# Designing an antibody against a LysR-family regulator

A helix-borne tyrosine, approached by all three heavy-chain binding loops of the starting antibody, marks this site on a LysR-family helix-turn-helix regulatory protein from Cupriavidus.

Target: MDQLAAMQIFTNIVDRGGCVRASEALGIPKSVIFRSIILLESQLGARLICRTTRNVRLTEEGAYYYGMCKRILSAIAEADLSEGQNQA

Starting Fv: VH: EVQLVQSGPEVKKPGASIKVSCRASGYTLTDSLVTWVRQAPGQGLEWMGWIKSFDGDTNSAQKFQGRVTMTTDTSTSTAYMEVRSLRSDDTAVYYCARKNLDRLTFKMMEYWGQGTLVTVSS VL: DIVMTQSPLSLPVTLGQPASISCRSSRGAFDDDGDIFVNWFQQRPGQSPRRLIHNVSNRASGVPDRFSGSGSRTDFTLKISRVEAEDVGVYYCMQSDDDQKTFGQGTKVEIK

Folding the sequences together gives this model.
Amino acid sequence: MDQLAAMQIFTNIVDRGGCVRASEALGIPKSVIFRSIILLESQLGARLICRTTRNVRLTEEGAYYYGMCKRILSAIAEADLSEGQNQA
Amino acid sequence: EVQLVQSGPEVKKPGASIKVSCRASGYTLTDSLVTWVRQAPGQGLEWMGWIKSFDGDTNSAQKFQGRVTMTTDTSTSTAYMEVRSLRSDDTAVYYCARKNLDRLTFKMMEYWGQGTLVTVSS
Amino acid sequence: DIVMTQSPLSLPVTLGQPASISCRSSRGAFDDDGDIFVNWFQQRPGQSPRRLIHNVSNRASGVPDRFSGSGSRTDFTLKISRVEAEDVGVYYCMQSDDDQKTFGQGTKVEIK
């Protein structure tokens, strides 16, 4: 599975407050969103999203991984900007 | 290789405080989730709380709120857990456990310290 | 808090025979299709705890395949298909889907 795509899907679920809203924002079917999170949790060996609440809530591992994902994704965005600036 | 080394055993009087340390070797703590668990003699495991080492965010068991402070020092790769106003029923082995993402394999790795015996007696 | 109740609390076993440990939660997942996130830990005598199973049924890295987890809703089971001498110790279930994590009481496995 594409780790960066999985990170983007996960962070959008959290940022937008649910799989439906993440699906709309990313243009990805909701079924793919669900499958991607299940696969991500399996790969990590940790549950990220709580199953005991109606709303999207993070497990402790989920909160840790969310912060990590945001930092990684930001670093990639910064590298892309630096590359474009240097090519001129 | 990551190893977690906790501070040595201590004997305390009721009303005192204890600060248990948990030092990682081989990895920096800037991206760790540190969990604290204790075990009274002959008893089961009891979750105390966690701290994210990157931003210092914490959550603790309701039973310990107001008495427990968790901190980290990233320059020494050390997590700390302090229990104040100790009572005899705080006698336990205190464990730290660390979870962090291995950036080469993208797997969540988990490491446990050896435990720290804290005895509270009058 | 979600209460995790284990049975039995003491489990004498014969080498080479199966063993089974039960764990029940006081409540399940909000949706009917989901399980709570249940983990299993092993603590050998004089050692720190070690995770065996995460997310109900997934073996942690390095855990032998004689250990398996199963369950749904509020009822969860850890099985050891053939008990070995090194399996002596106390086994704990834990839920981690709530802000207040909770362990079961523990099940002591010992050789008859």

All structures and binding effects here are computed and would need testing by experiment. Antibody residues carry H: (heavy) or L: (light) and are numbered sequentially along each chain. Target residues, like that tyrosine, Tyr64, have no prefix. Each mutant is compared with the working design, the best so far.

## L:alanine 29 to valine, L:phenylalanine 37 to tyrosine, L:lysine 101 to leucine

What do three light-chain swaps do?

Prediction: They greatly weaken modelled binding. The original residues touch Arg51, Ala46 and Arg47, and Glu60, respectively. The mutant cannot be placed reliably, leaving the cause unclear.

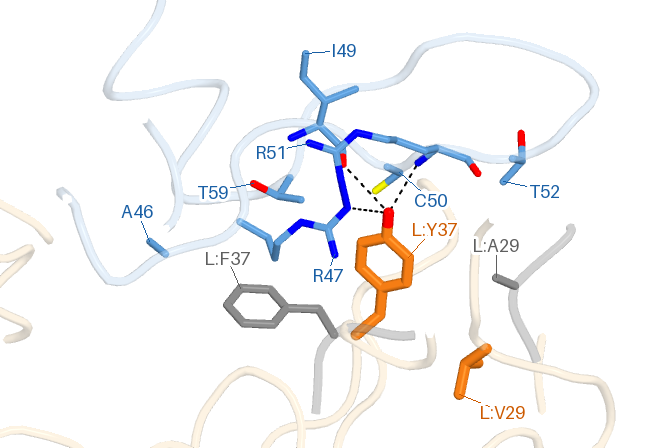
Swaps to L:Val29 and L:Tyr37 near Arg47 and Arg51, with old side chains gray, new ones orange and target residues blue. Dashes in these pictures mark polar contacts in a single prediction; a bond that most other predictions lack is treated as absent in the text.

## H:aspartate 31 to threonine, H:leucine 101 to histidine, H:phenylalanine 106 to methionine

How does the heavy chain respond?

Prediction: The calculation strongly disfavors this mutant, whose pose is uncertain. Threonine cannot keep aspartate's salt bridge to Arg71, and histidine may be too polar for leucine's place against Tyr65 and Met68.

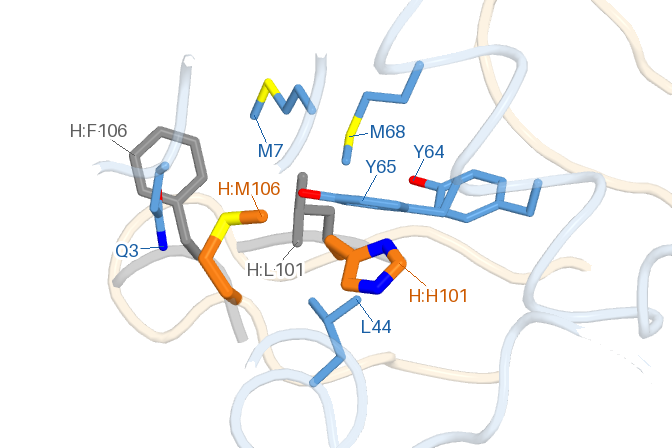
Swaps to H:His101 and H:Met106, with Met7, Tyr65 and Met68.

## H:leucine 33 to tyrosine, H:phenylalanine 106 to alanine, L:phenylalanine 37 to isoleucine

What if one ring arrives and two leave?

Prediction: A large predicted loss follows, without a dependable pose. Tyrosine might crowd Glu60, Glu61 and Tyr64, while alanine probably cannot reach Gln3 and Met7 as phenylalanine does.

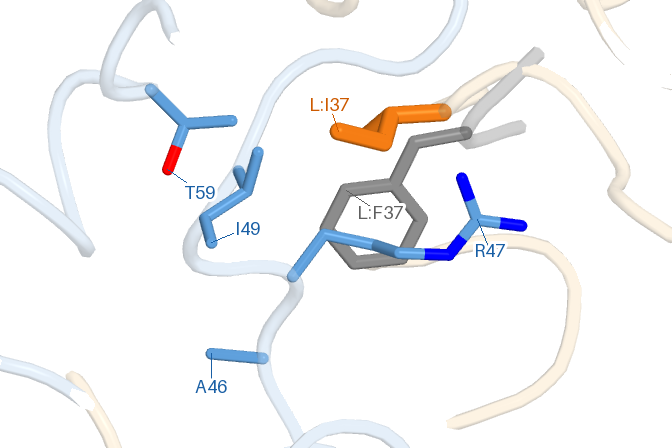
The swap to L:Ile37, with Ala46 and Arg47.

## H:aspartate 31 to phenylalanine, L:phenylalanine 30 to lysine, L:phenylalanine 37 to tyrosine

Does a more positive antibody suit this site?

Prediction: These swaps are expected to reduce affinity sharply. The geometry is unresolved, but the acid pairing with Arg71 is gone, and lysine could repel Arg51 and Arg54.

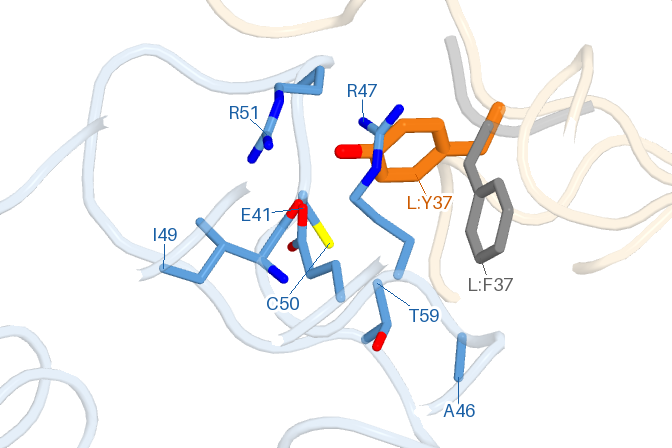
The swap to L:Tyr37, overlaid on the working design's pose near Arg47 and Arg51.

## H:aspartate 31 to valine, H:phenylalanine 106 to glutamate, L:phenylalanine 37 to tyrosine

Can an acid move between loops?

Prediction: Binding is predicted to weaken. No trustworthy pose emerges, though valine cannot form the Arg71 salt bridge and glutamate seems a poor neighbor for Met7.

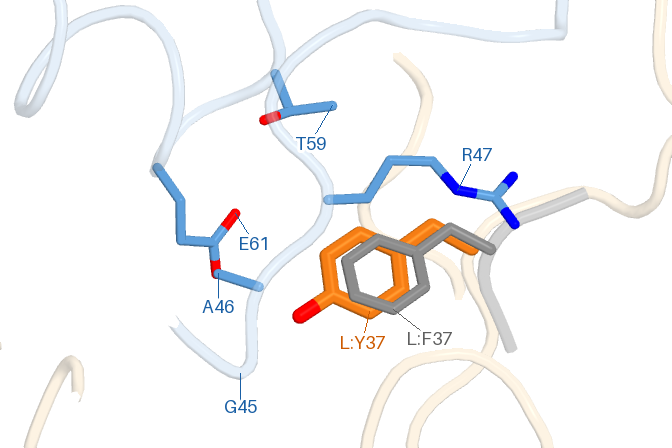
The swap to L:Tyr37, with Ala46, Arg47 and Thr59.

## H:aspartate 31 to asparagine, H:leucine 101 to isoleucine, L:aspartate 97 to arginine

What happens without two aspartates?

Prediction: The calculation disfavors the mutant and leaves its placement uncertain. Losing the salt bridges to Arg71 and Arg47 is a plausible reason.

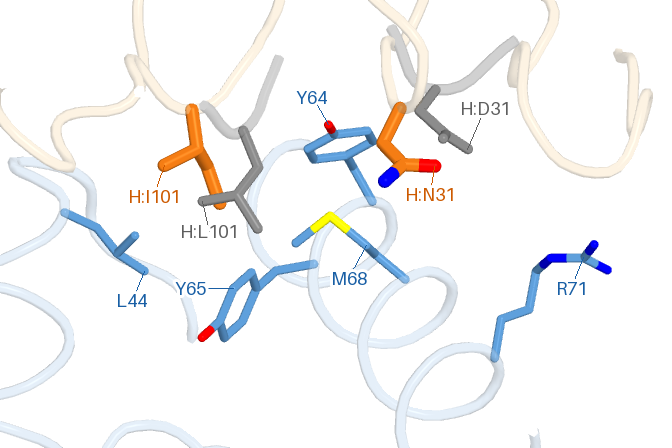
Swaps to H:Asn31 and H:Ile101, with Tyr64, Met68 and Arg71.

## H:leucine 101 to isoleucine, L:phenylalanine 37 to tyrosine, L:aspartate 97 to leucine

How do two familiar swaps fare beside a new leucine?

Prediction: Expected affinity barely moves, so the starting design stays. H:Ile101 keeps the backbone hydrogen bond to Tyr64 and adds Leu44. L:Leu97 gives up the Arg47 salt bridge, while L:Tyr37 hydrogen-bonds to the Arg51 backbone. Gains and losses may cancel.

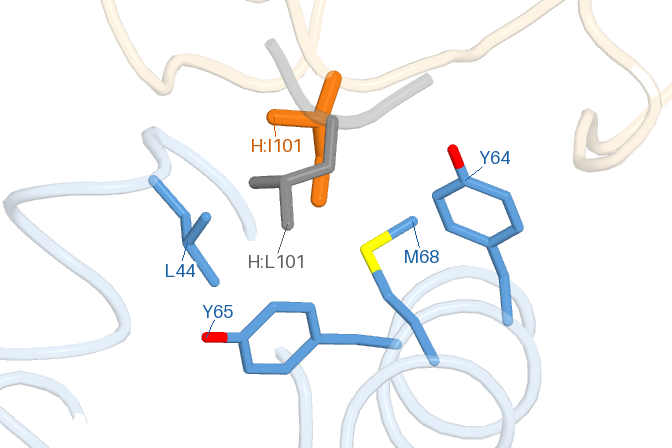
The swap to H:Ile101, with Leu44, Tyr64, Tyr65 and Met68.

## H:lysine 52 to isoleucine, H:leucine 101 to phenylalanine, L:aspartate 35 to glutamate

What about more hydrophobic bulk and a longer acid?

Prediction: A large predicted gain makes this the working design. H:Phe101 trades Met68 for Met7 and Leu44 while keeping Tyr64 and Tyr65, suggesting that a ring fills this hydrophobic patch better. H:Ile52 adds Ala63, and L:Glu35 makes a backbone hydrogen bond to Arg47. Nearby, H:Phe54 settles against Tyr64, Gly67 and Met68. No swap can claim the credit alone.

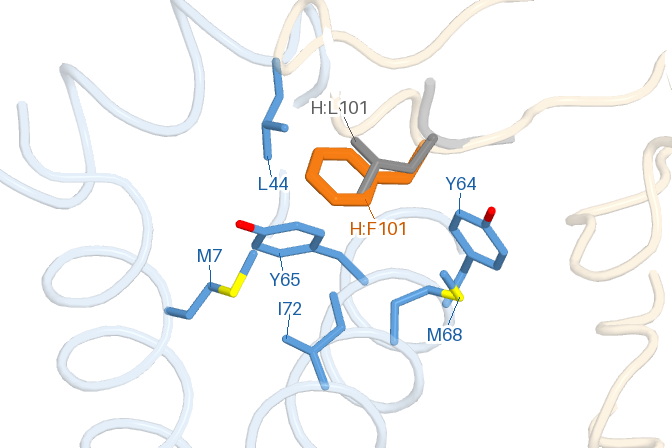
The swap to H:Phe101, with Met7, Leu44, Tyr64 and Tyr65.

## H:isoleucine 52 to asparagine, H:methionine 108 to leucine, L:glutamate 35 to aspartate

Are side chains of similar size interchangeable?

Prediction: Here they are expected to reduce affinity greatly. H:Asn52 only grazes Tyr64, and H:Phe54 loses its new contacts. H:Leu108 keeps the backbone bond to Leu44 but loses methionine's packing against Leu44, Tyr64 and Tyr65. L:Asp35 drops the Arg47 hydrogen bond.

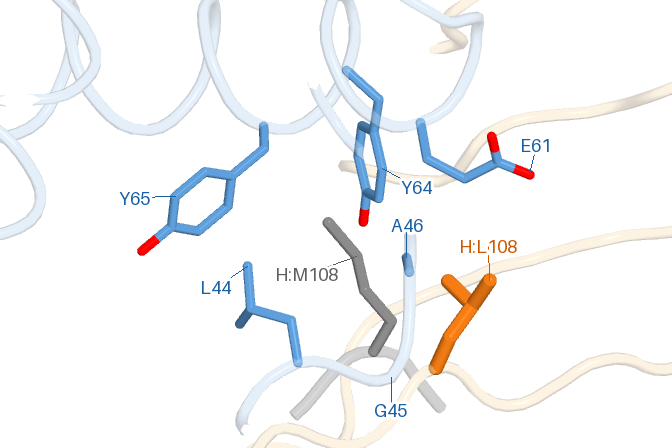
The swap to H:Leu108, with Leu44, Glu61 and Tyr64.

## H:phenylalanine 101 to leucine, L:aspartate 97 to glutamate, L:lysine 101 to arginine

What if leucine returns and every charge is preserved?

Prediction: The result is a predicted loss. H:Leu101 no longer reaches Met7 or Leu44, and L:Glu97 keeps Thr52 but leaves Cys50 and Arg51. L:Arg101 preserves the Glu60 salt bridge, so poorer fit is the likelier cause.

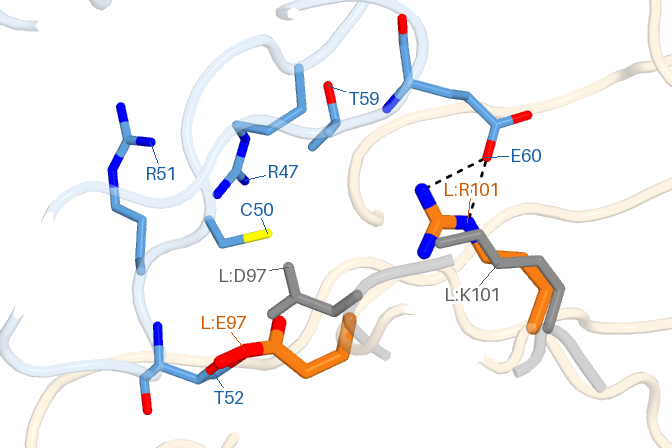
Swaps to L:Glu97 and L:Arg101, with Thr52 and Glu60.

## L:phenylalanine 30 to leucine, L:phenylalanine 37 to isoleucine, L:asparagine 58 to glutamine

Does the light chain need these rings?

Prediction: The calculation favors the mutant, and all three swaps carry forward. The contacts do not explain why. L:Leu30 loses the Arg51 backbone bond and neighboring packing in this model, L:Ile37 still rests against Arg47, and L:Gln58 merely brushes Ser42.

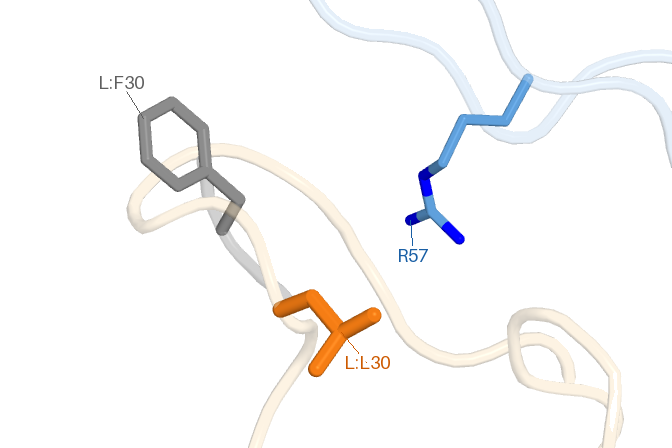
The swap to L:Leu30 near Arg57, with the previous antibody overlaid on the new pose.

## L:isoleucine 37 to serine, L:aspartate 98 to glycine, L:glutamine 100 to proline

What do smaller residues bring?

Prediction: They are expected to enhance affinity, and they join the working design. L:Ser37 retains Arg47, while L:Gly98 and L:Pro100, like their predecessors, make little or no contact. H:Thr35 and H:Trp47 gain hydrogen bonds to Glu60, perhaps because glycine and proline reshape an adjacent loop.

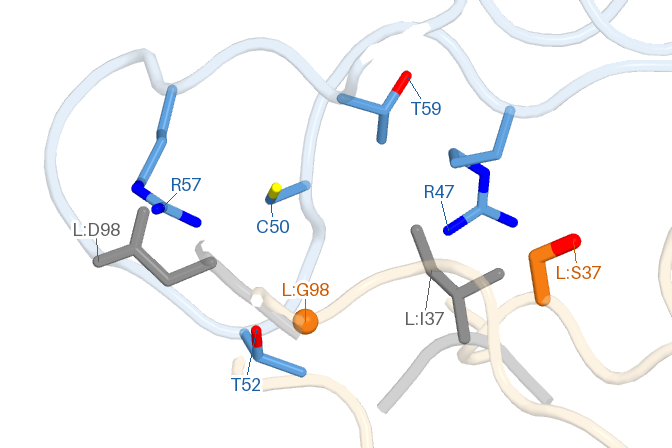
Swaps to L:Ser37 and L:Gly98, with Arg47, Thr52 and Arg57.

## H:serine 32 to isoleucine, H:methionine 108 to glutamate, L:isoleucine 36 to glutamate

Is there room for two more acids?

Prediction: Binding is predicted to weaken substantially. H:Glu108 loses all of methionine's steady contacts, including the Leu44 backbone bond, probably because its charge suits neither the hydrophobic patch nor Glu61. The other two positions remain peripheral.

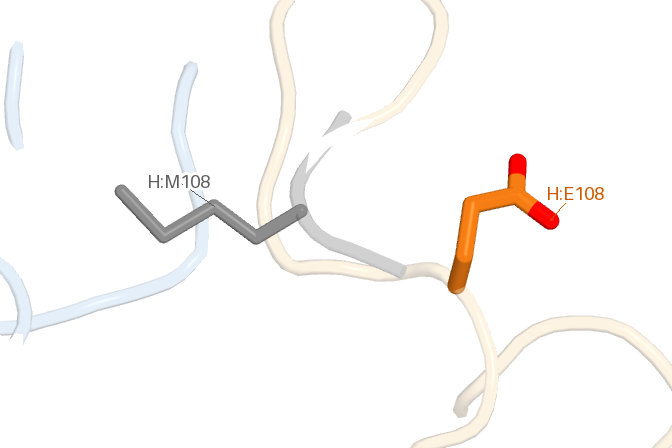
The swap to H:Glu108, with the working design overlaid on the new pose and no target residue close enough to draw.

## H:arginine 103 to glutamine, L:glycine 28 to tyrosine, L:glycine 98 to threonine

What if two glycines grow and a charge disappears?

Prediction: Computed binding is essentially unchanged, and the working design stands. H:Gln103 keeps Ile72, and L:Tyr28 scarcely reaches Thr52. L:Thr98 adds a hydrogen bond to Thr52, possibly offset by L:Asp99 approaching the like-charged Glu60.

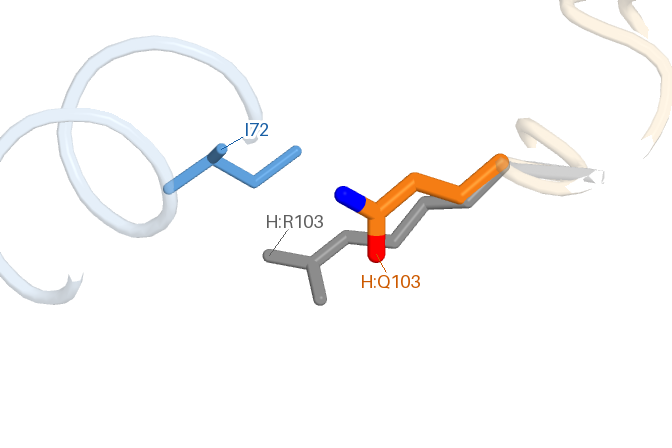
The swap to H:Gln103 beside Ile72.

## H:leucine 33 to glutamate, H:arginine 103 to glutamine, H:phenylalanine 106 to asparagine

Can polar residues replace two hydrophobic ones?

Prediction: This mutant is heavily disfavored by the calculation. H:Glu33 brings negative charge beside Glu60 and Glu61, likely repelling both. H:Asn106 keeps Gln3 but loses Leu40, Gln43 and Leu44, and H:Gln103 now only skims Ile72.

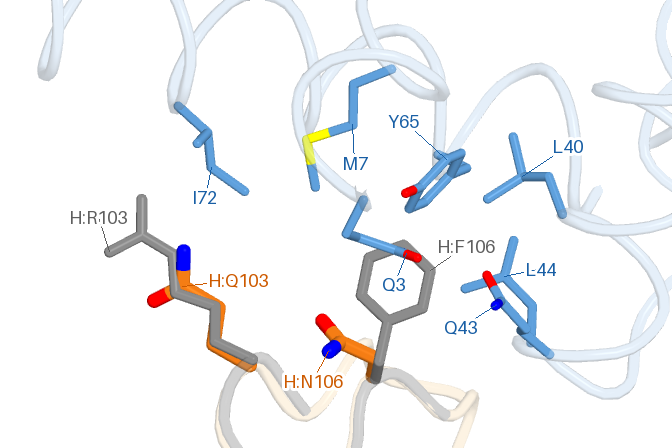
Swaps to H:Asn106 and H:Gln103, with Gln3, Leu40, Leu44 and Ile72.

## H:phenylalanine 54 to glutamine, H:lysine 99 to glutamate, H:methionine 108 to alanine

What does a charge reversal do alongside reduced bulk?

Prediction: The predicted loss is large, with no reliable pose. Glutamate cannot replace lysine's salt bridge to Glu61, and the other swaps presumably strip packing from around Tyr64.

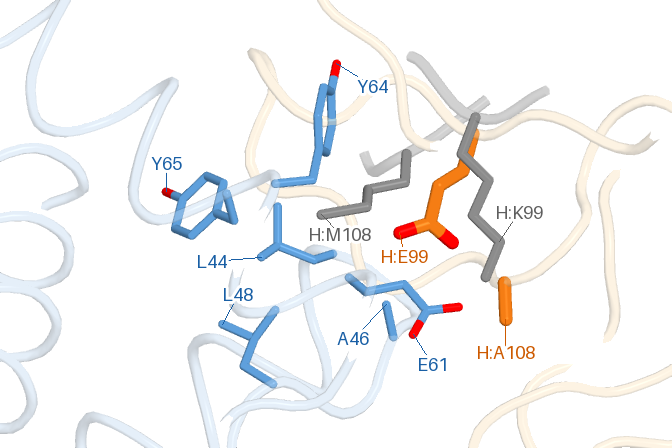
Swaps to H:Ala108 and H:Glu99, overlaid on the working design's pose near Leu44, Glu61 and Tyr64.

## What this target wants

The best design carries H:Ile52, H:Phe101, L:Leu30, L:Glu35, L:Ser37, L:Gln58, L:Gly98 and L:Pro100, and is predicted to bind far more strongly than the start.

Final Fv: VH: EVQLVQSGPEVKKPGASIKVSCRASGYTLTDSLVTWVRQAPGQGLEWMGWIISFDGDTNSAQKFQGRVTMTTDTSTSTAYMEVRSLRSDDTAVYYCARKNFDRLTFKMMEYWGQGTLVTVSS VL: DIVMTQSPLSLPVTLGQPASISCRSSRGALDDDGEISVNWFQQRPGQSPRRLIHNVSQRASGVPDRFSGSGSRTDFTLKISRVEAEDVGVYYCMQSDGDPKTFGQGTKVEIK

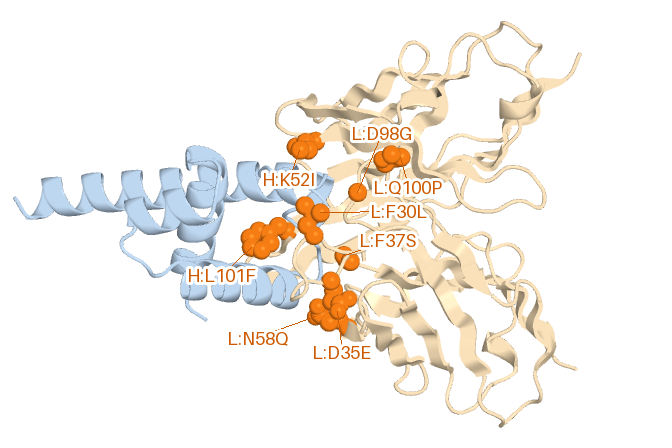
The final complex, with the target pale blue, the antibody pale orange and changed side chains as orange spheres.

The predictions favor hydrophobic side chains around Tyr64 and Leu44: phenylalanine at H:54, H:101 and H:106, methionine at H:108, isoleucine at H:52 and leucine at H:33. Complementary charges surround them. H:Asp31 meets Arg71, H:Lys99 and L:Lys101 meet the Glu60–Glu61 pair, L:Asp97 meets Arg47, and L:Asp99 meets Arg57.

The light chain accepts smaller residues at L:30 and L:37. In the confidently modelled final complex, L:Leu30 does make the Arg51 backbone bond, so that contact needs no ring.

The calculation disfavors mutants that put acids beside Glu60 and Glu61, make the hydrophobic patch polar, or replace H:Met108 or H:Asp31. Because the swaps come in groups, each single-position preference remains an inference.